# Designing an antibody Fv against LAMTOR5

A glutamate in a loop is the only acidic residue at this site on LAMTOR5 (late endosomal/lysosomal adaptor and MAPK and MTOR activator 5). The site also includes a small hydrophobic patch and the end of the target chain. All structures and binding effects described here come from computation rather than experiment.

Target: MERNLEKTMDNVTNVEGVIGCILADRQGLCLGAKGSASGQSAGLIAAIADEVAKLEPESNAPIIALESDNRQCIIQRQGPIVGAIYKAISP

Starting Fv: VH: EVQLVQSGAEVKKPGESLKISCKGSGYDFESSFTAWVRQMPGKGLEWMGMIYPRESYIRYSPSFQGQVTISADKSITTAYLQWSSLKASDTAMYYCARRNYNPKKYSLYWGQGTLVTVSS VL: DIVMTQTPLSSPVTLGQPASISCRSSQSLVDPNGTTALSWLQQRPGQPPRLLIYKASNRDSGVPDRFSGSGAGTDFTLKISRVEAEDVGVYYCMQSLFLPITFGGGTKVEIK

The predicted pose of the binder on its target:
């Protein structure tokens, strides 16, 4: 279990352009964080996923993209787990 | 205009330390990856690693992990490649390169190279 | 690591004749958006590498139209329709899908 999560996060951070990732449970407990992601963000990421689910009640696991001038955060809930990926963007 | 200007050639002895530099200009240095690439004499290209300065996020090729240190100084838009103890096998040309992650505009710019010679 | 295999090692060509360089990756270079993370670089004698082709088939700004890239998945080709003296150098394919970034072994193009 723990080894599978770590392998998944390693695979994600090996994608070119990714600068961090974080996994959380539905209650916001950080299950793991890599790169520039902070484990302290886990609660916010879970809360965002929960609120988007209310906004899109007919969608099964919508993909949430938050974009600024210099990075993108992609969030998706899959079952009991919420994941977020941080990608670099050059202005 | 995007430019990457590298520090000058170095002649060193085994066991000495060295820090070479790559100064970027004409782009958002903090929000770009700067990579280091080695080219041994008469050989191909080898990606050594890269740094994303805004987050101090550094990745190394497994072949170079623990062999070199990559760093940056955002205030002077400069990336560094550093050895604590040079070996003769470190003799090579070293390039820095910057890749643009703008989804509308792909670019890849290279520094002029820094020749490092390590010999007794 | 994605292994990039490039052939031929050397391509001596008569001036004005075509050259063709092959590159094969050990796994698909197509990302989730359908973009192919394959580039071609030119390194003229004594110079740093220069981007020629990105995303398998797009020429970089200022690259002559005698250079073309093609291919998909794992098999890629760089073609020079009419080799000129300025095209002498070493050509590398490069994958930028997955870290570590990896290069083909290079193909030396020279005038015979």
């Amino acid at each position: 279990m723990e080894r599978n999560l770590e392998k998944t996060m390693d695979n994600v951070t090996n994608v070119e352009g990714v600068i961090g990732c974080i996994l959380a449970d539905r209650q916001g407990l950080c299950l793991g964080a890599k790169g520039s992601a902070s484990g302290q963000s886990a609660g916010l990421i879970a809360a965002i996923a929960d609120e988007v689910a209310k906004l899109e009640p007919e969608s099964n696991a919508p993909i949430i993209a938050l974009e600024s001038d210099n990075r993108q955060c992609i969030i998706q809930r899959q079952g009991p787990i919420v994941g977020a990926i941080y990608k670099a963007i050059s202005p | 205009e995007v430019q990457l200007v590298q520090s000058g050639a170095e002649v060193k002895k085994p066991g000495e330390s060295l820090k070479i530099s790559c100064k970027g200009s004409g782009y958002d240095f903090e929000s770009s990856f700067t990579a280091w690439v080695r080219q041994m004499p008469g050989k191909g290209l080898e990606w050594m690693g890269m740094i994303y300065p805004r987050e101090s996020y550094i990745r190394y090729s497994p072949s170079f992990q623990g062999q070199v240190t990559i760093s940056a100084d955002k205030s002077i838009t400069t990336a560094y490649l550093q050895w604590s103890s040079l070996k003769a096998s470190d003799t090579a040309m070293y390039y820095c390169a910057r890749r643009n992650y703008n989804p509308k505009k792909y670019s890849l710019y290279w520094g002029q190279g820094t020749l490092v010679t390590v010999s007794s | 690591d994605i292994v990039m295999t490039q052939t031929p090692l050397s391509s001596p060509v008569t001036l004005g004749q075509p050259a063709s360089i092959s590159c094969r990756s050990s796994q698909s270079l197509v990302d989730p958006n359908g973009t192919t993370a394959l580039s071609w670089l030119q390194q003229r004698p004594g110079q740093p590498p220069r981007l020629l082709i990105y995303k398998a088939s797009n020429r970089d700004s200022g690259v002559p139209d005698r250079f073309s890239g093609s291919g998909a998945g794992t098999d890629f080709t760089l073609k020079i329709s009419r080799v000129e003296a300025e095209d002498v150098g070493v050509y590398y394919c490069m994958q930028s899908l997955f870290l570590p970034i990896t290069f083909g072994g290079g193909t030396k193009v020279e005038i015979k």

Numbering is sequential along each chain and follows no antibody scheme. Binder residues carry VH or VL, and unprefixed residues belong to the target. Each trial modifies the reference, meaning the best design so far.

1. VH S32→Y + VL I101→T changes a CDR-H1 serine that grazes S90 and a CDR-L3 isoleucine that grazes the glutamate, E16. The predicted effect is strongly positive, and both changes enter the reference. The tyrosine lies against S90 and P91, while the threonine hydrogen-bonds to E16. A larger contact surface and a polar partner for the acid could each help, but their contributions cannot be separated.

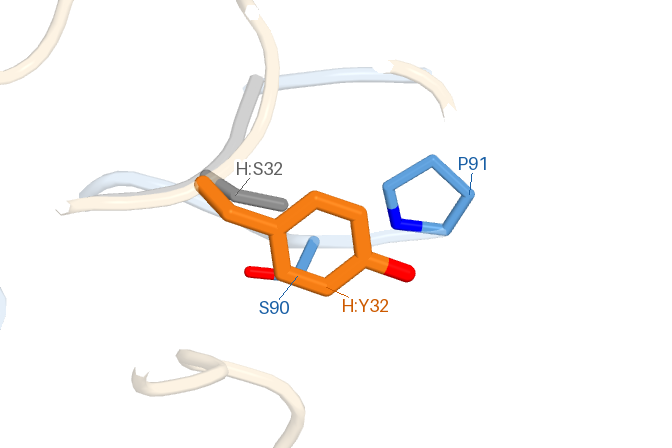
VH S32→Y is shown with S90 and P91, with the old side chain gray, the new one orange and target residues blue. Dashes in these pictures mark polar contacts in a single prediction; the text follows the consensus of the predictions, so the two can differ.

2. VH N100→Q + VH Y101→N alters CDR-H3, where the asparagine hardly reaches S90 and the tyrosine touches G17 while its backbone bonds to S90. This variant is predicted to bind more tightly and becomes the reference. VH Q100 rests on S90, VH N101 adds a hydrogen bond to the A88 backbone, and both VH Q100 and VH Y32 bond to the P91 backbone. Better pairing with exposed backbone groups may contribute.

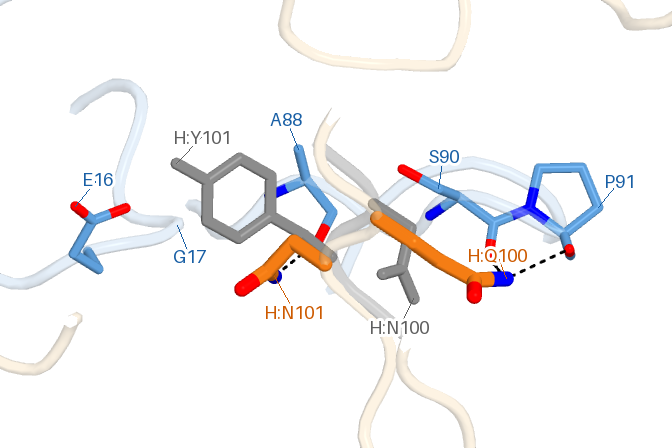
VH N100→Q + VH Y101→N is shown with E16, G17, A88, S90 and P91.

3. VH R59→Y + VL L99→M replaces a CDR-H2 arginine that hydrogen-bonds to N14 and the T13 backbone, and a CDR-L3 leucine that contacts N14. The calculation strongly disfavors the pair. Methionine preserves the leucine's contacts, including its backbone bond, whereas tyrosine only brushes N14. Losing the arginine's long reach to this helix is the likelier cause.

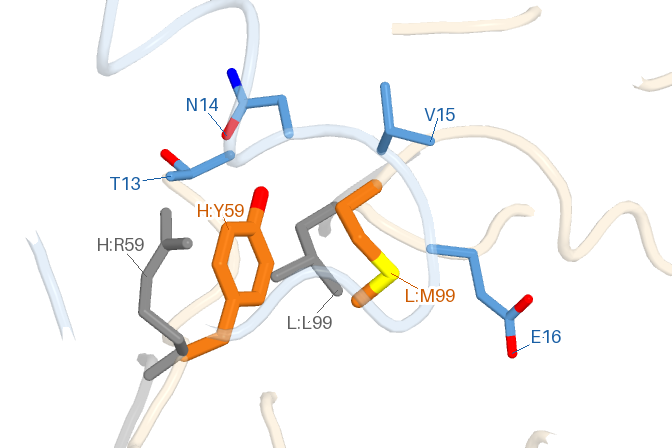
VH R59→Y + VL L99→M appears beside T13, N14, V15 and E16.

4. VH N101→H + VL F98→L changes the asparagine bonded to A88 and S90, and a CDR-L3 ring resting on V15. Predicted binding is about the same, so the reference stays. Histidine loses the A88 bond but keeps the backbone bonds to S90, leucine still meets V15, and VH K105 gains a bond to P91. Neither original side chain seems essential.

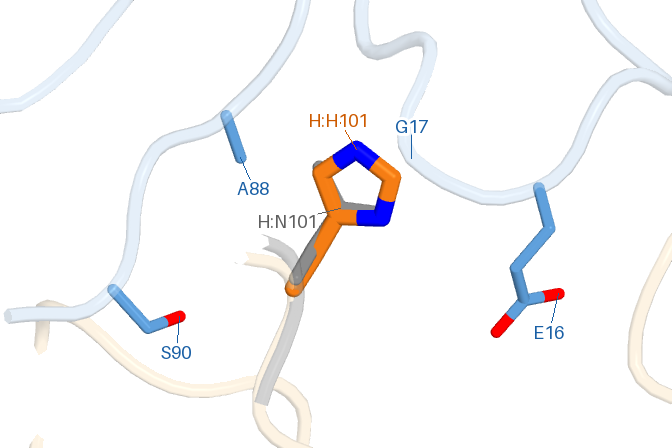
VH N101→H is drawn with E16, G17, A88 and S90.

5. VH Y32→W + VH R59→Y exchanges the tyrosine against S90 and P91, and the arginine bonded to T13 and N14. The variant is predicted to bind much more weakly. Tryptophan keeps the packing without the P91 hydrogen bond, and the arginine's bonds disappear again. The change shared with trial 3 points to VH R59, although tryptophan may add its own cost.

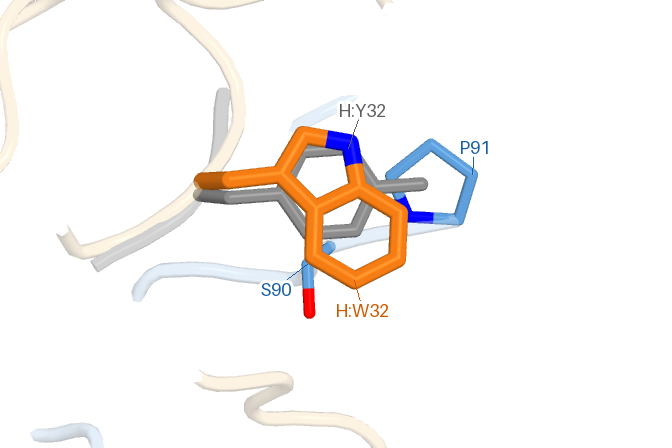
VH Y32→W appears beside S90 and P91.

6. VH Y32→Q + VL S96→G replaces that same tyrosine and a CDR-L3 serine in marginal contact with E16. The predicted effect is strongly negative. The complex cannot be modelled reliably, so contacts offer no explanation. Lost aromatic packing and a loop loosened by glycine are both only possibilities.

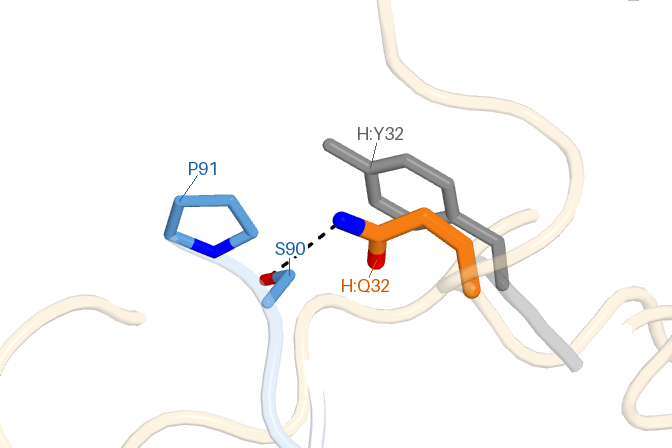
VH Y32→Q is shown with S90 and P91.

7. VH R59→G + VH N102→D changes the arginine at T13 and N14, and a CDR-H3 asparagine bonded to the S90 backbone. Together they are predicted to weaken binding greatly. Again, no trustworthy arrangement emerges. The result fits a need for the arginine, though the new negative charge could also matter.

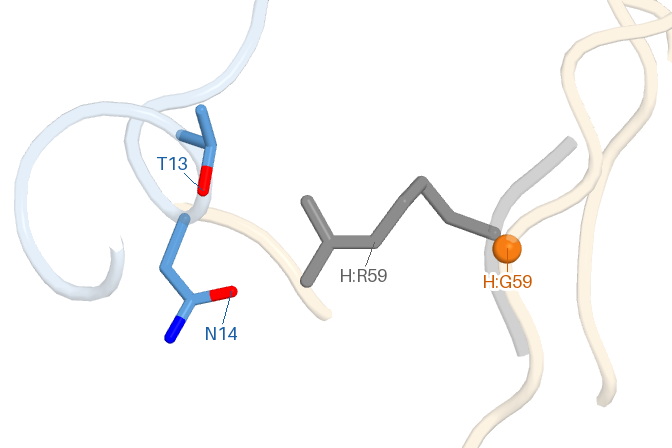
VH R59→G is shown near T13 and N14, with the variant laid onto the reference's pose.

8. VH R99→K + VH Q100→N alters the CDR-H3 arginine that forms a salt bridge with E16, and the glutamine at S90 and P91. The calculation finds little difference, and neither change is kept. Lysine maintains the salt bridge, suggesting that either positive side chain serves. The shorter asparagine largely loses touch with S90 and P91, and nearby hydrogen bonds lapse, at no evident net cost.

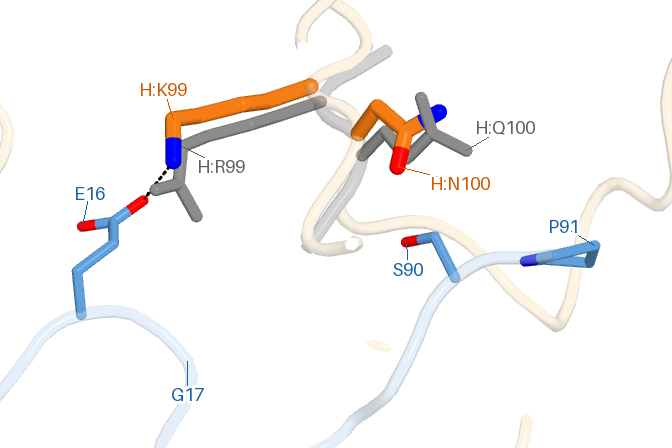
VH R99→K + VH Q100→N is drawn with E16, G17, S90 and P91.

9. VH Y57→I + VL F98→L replaces a CDR-H2 ring lying on I19 and G35, and the ring on V15. This design is predicted to bind worse. Those contacts persist and isoleucine also reaches S36, so the contacts alone do not explain the loss. Since the VL change appears tolerated in trial 4, the tyrosine's flat shape probably fits better than a branched chain.

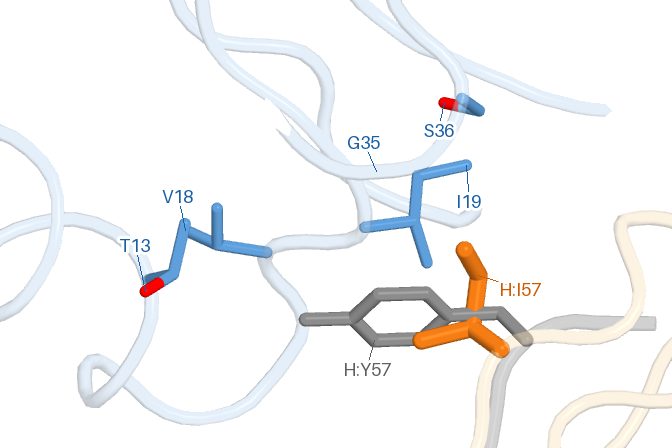
VH Y57→I appears with T13, V18, I19, G35 and S36.

10. VH Y52→I + VH R54→T changes a CDR-H2 tyrosine that covers I19 and A88 and bonds to the N70 backbone, and an arginine leaning on N70. The pair is strongly disfavored by the calculation. Isoleucine scarcely reaches A88, threonine finds no lasting partner, and VH F33 leaves I19. Despite new contacts elsewhere, the shorter side chains probably leave the hydrophobic patch poorly covered.

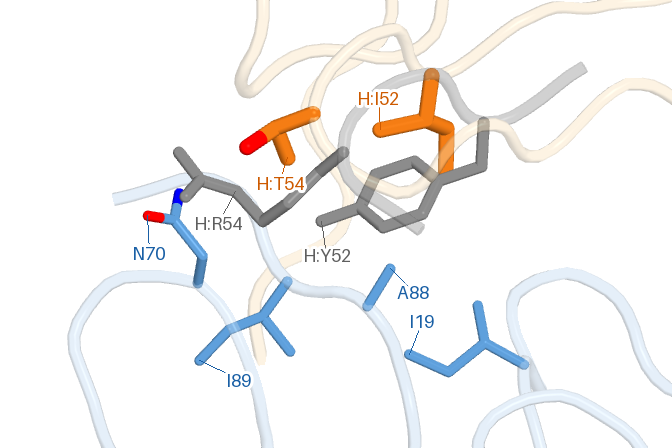
VH Y52→I + VH R54→T is shown with I19, N70, A88 and I89.

11. VH F33→E + VH Y57→L replaces the CDR-H1 ring over G17, I19 and A88, and the tyrosine on I19 and G35. The resulting Fv is predicted to bind far worse. The new glutamate sits close to E16, and leucine only skims V18 and I19. Charge repulsion and lost hydrophobic packing plausibly act together.

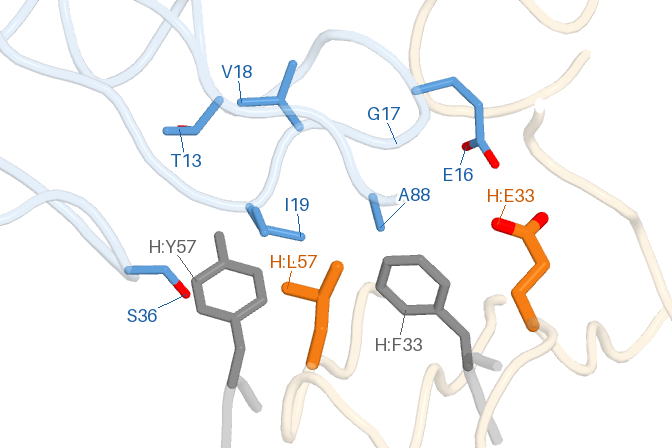
VH F33→E + VH Y57→L is drawn with target residues including E16, G17, V18, I19 and A88.

12. VH Q100→N + VH N101→P changes the glutamine at S90 and P91, and the asparagine whose backbone bonds to S90. The predicted effect is negative. Proline touches A88 and P91, but the S90 hydrogen bonds from VH positions 31, 101 and 102 vanish. Proline lacks a backbone NH and restricts loop shape, making it the likelier culprit given that trial 8 tolerates the other change.

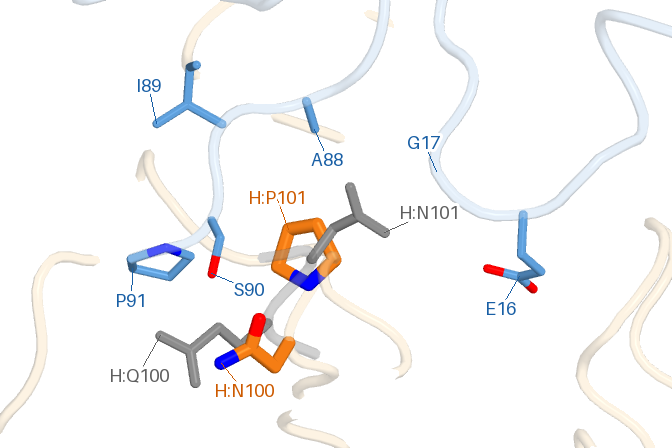
VH Q100→N + VH N101→P appears with E16, G17 and A88 through P91.

13. VH Y32→F + VH N101→I replaces the tyrosine bonded to the P91 backbone and the asparagine bonded to the A88 backbone. The predicted effect is roughly neutral, and the reference stands. Those bonds go, but phenylalanine still lies on S90 and P91, and isoleucine retains the backbone bonds to S90. Ring packing and backbone pairing therefore seem more important here than polar side-chain groups.

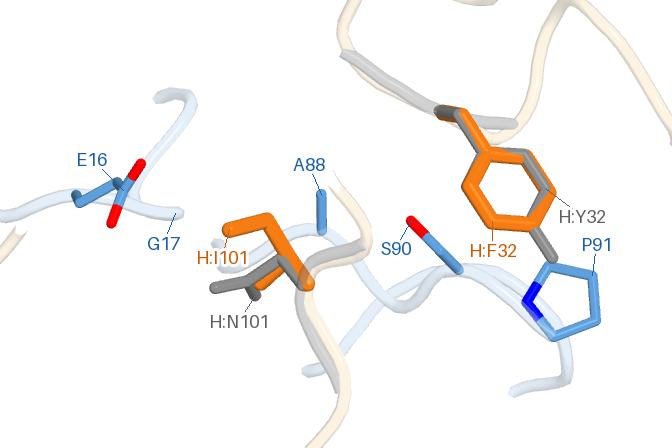
VH Y32→F + VH N101→I is shown with E16, G17, A88, S90 and P91.

14. VH S31→D + VH Q100→N alters a CDR-H1 serine that touches P91 and bonds through its backbone to S90, and the glutamine contacting the same residues. The combination is predicted to weaken binding. Aspartate keeps the serine's contacts, while the losses around CDR-H3 resemble those in trial 8. The added charge may be responsible, but the contacts do not settle it.

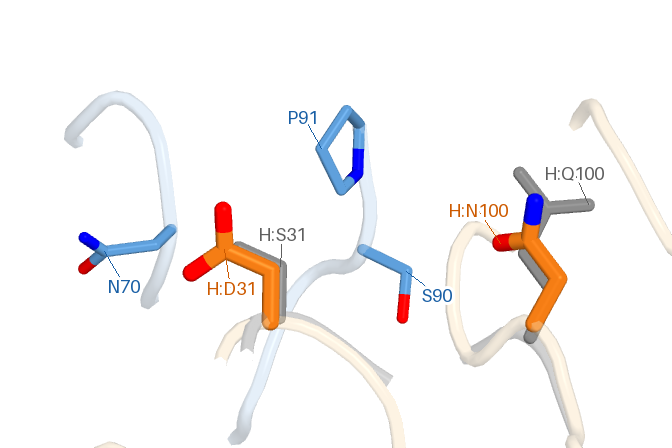
VH S31→D + VH Q100→N is drawn with N70, S90 and P91.

15. VH N102→F + VL L99→I changes the asparagine bonded to the S90 backbone and the leucine against N14. The variant is predicted to bind more weakly. Isoleucine preserves the N14 contacts, whereas phenylalanine makes only glancing contact, and VH N101 loses its backbone pairing with S90. A disturbed hydrogen-bond network around S90 is the likely reason.

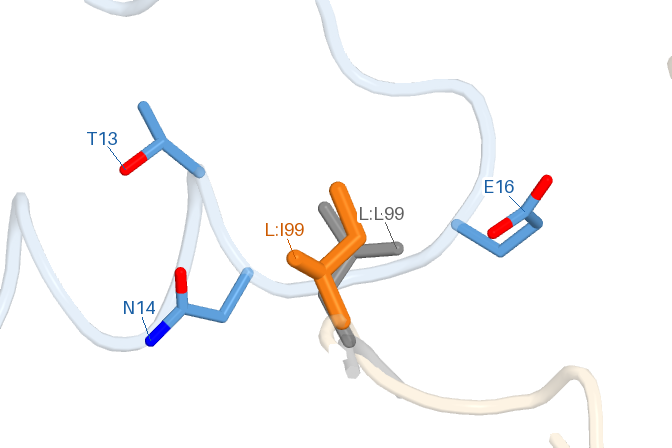
VL L99→I appears beside T13, N14 and E16.

16. VH Y52→F + VL L97→A changes the tyrosine at I19, A88 and N70, and a CDR-L3 leucine paired backbone to backbone with E16. The calculation disfavors this design. Phenylalanine keeps the packing but loses the N70 bond, although VH R54 gains one there, and alanine keeps the E16 pairing. The missing hydroxyl may explain the result, but the smaller VL side chain could contribute.

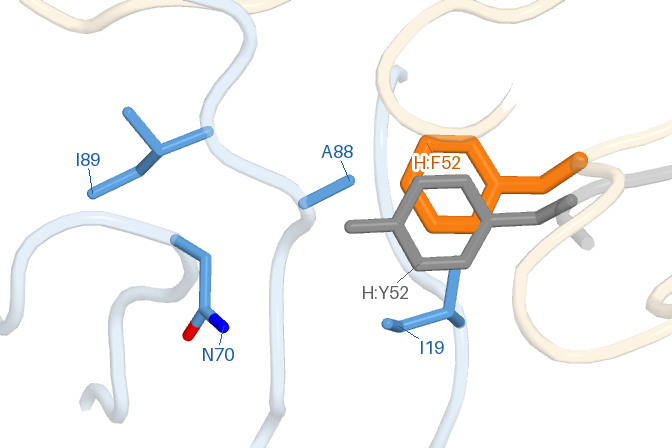
VH Y52→F is shown with I19, N70, A88 and I89.

The best design overall is the reference from trial 2, carrying VH S32→Y + VH N100→Q + VH Y101→N + VL I101→T. It is predicted to bind far better than the starting Fv, with moderate confidence in the modelled interface.

Final Fv: VH: EVQLVQSGAEVKKPGESLKISCKGSGYDFESYFTAWVRQMPGKGLEWMGMIYPRESYIRYSPSFQGQVTISADKSITTAYLQWSSLKASDTAMYYCARRQNNPKKYSLYWGQGTLVTVSS VL: DIVMTQTPLSSPVTLGQPASISCRSSQSLVDPNGTTALSWLQQRPGQPPRLLIYKASNRDSGVPDRFSGSGAGTDFTLKISRVEAEDVGVYYCMQSLFLPTTFGGGTKVEIK

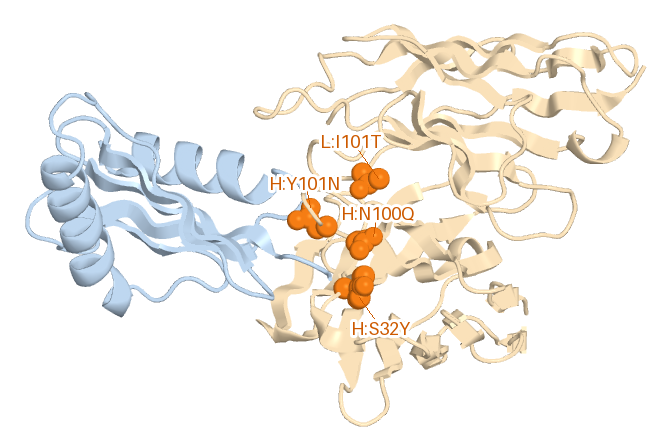
The whole final complex is shown with the target pale blue, the binder pale orange and side chains that differ from the start as orange spheres.

Because every trial pairs its changes, the preferences of single positions remain inferences. The predictions favor aromatic cover for the patch around I19 and A88 from VH F33, VH Y52 and VH Y57, and an arginine at VH 59 to reach T13 and N14. Near E16, they favor a positive charge at VH 99 and possibly a small polar residue at VL 101. At S90 and P91, they favor tyrosine or phenylalanine at VH 32, glutamine more tentatively at VH 100, and asparagine at VH 102. VH 101 accepts asparagine, histidine or isoleucine, all of which preserve its backbone bonds.

The calculations argue against replacing VH R59, trading the interface's VH rings for smaller nonaromatic side chains, putting proline at VH 101, and placing an acid at VH 33 or, less certainly, at VH 31 or VH 102.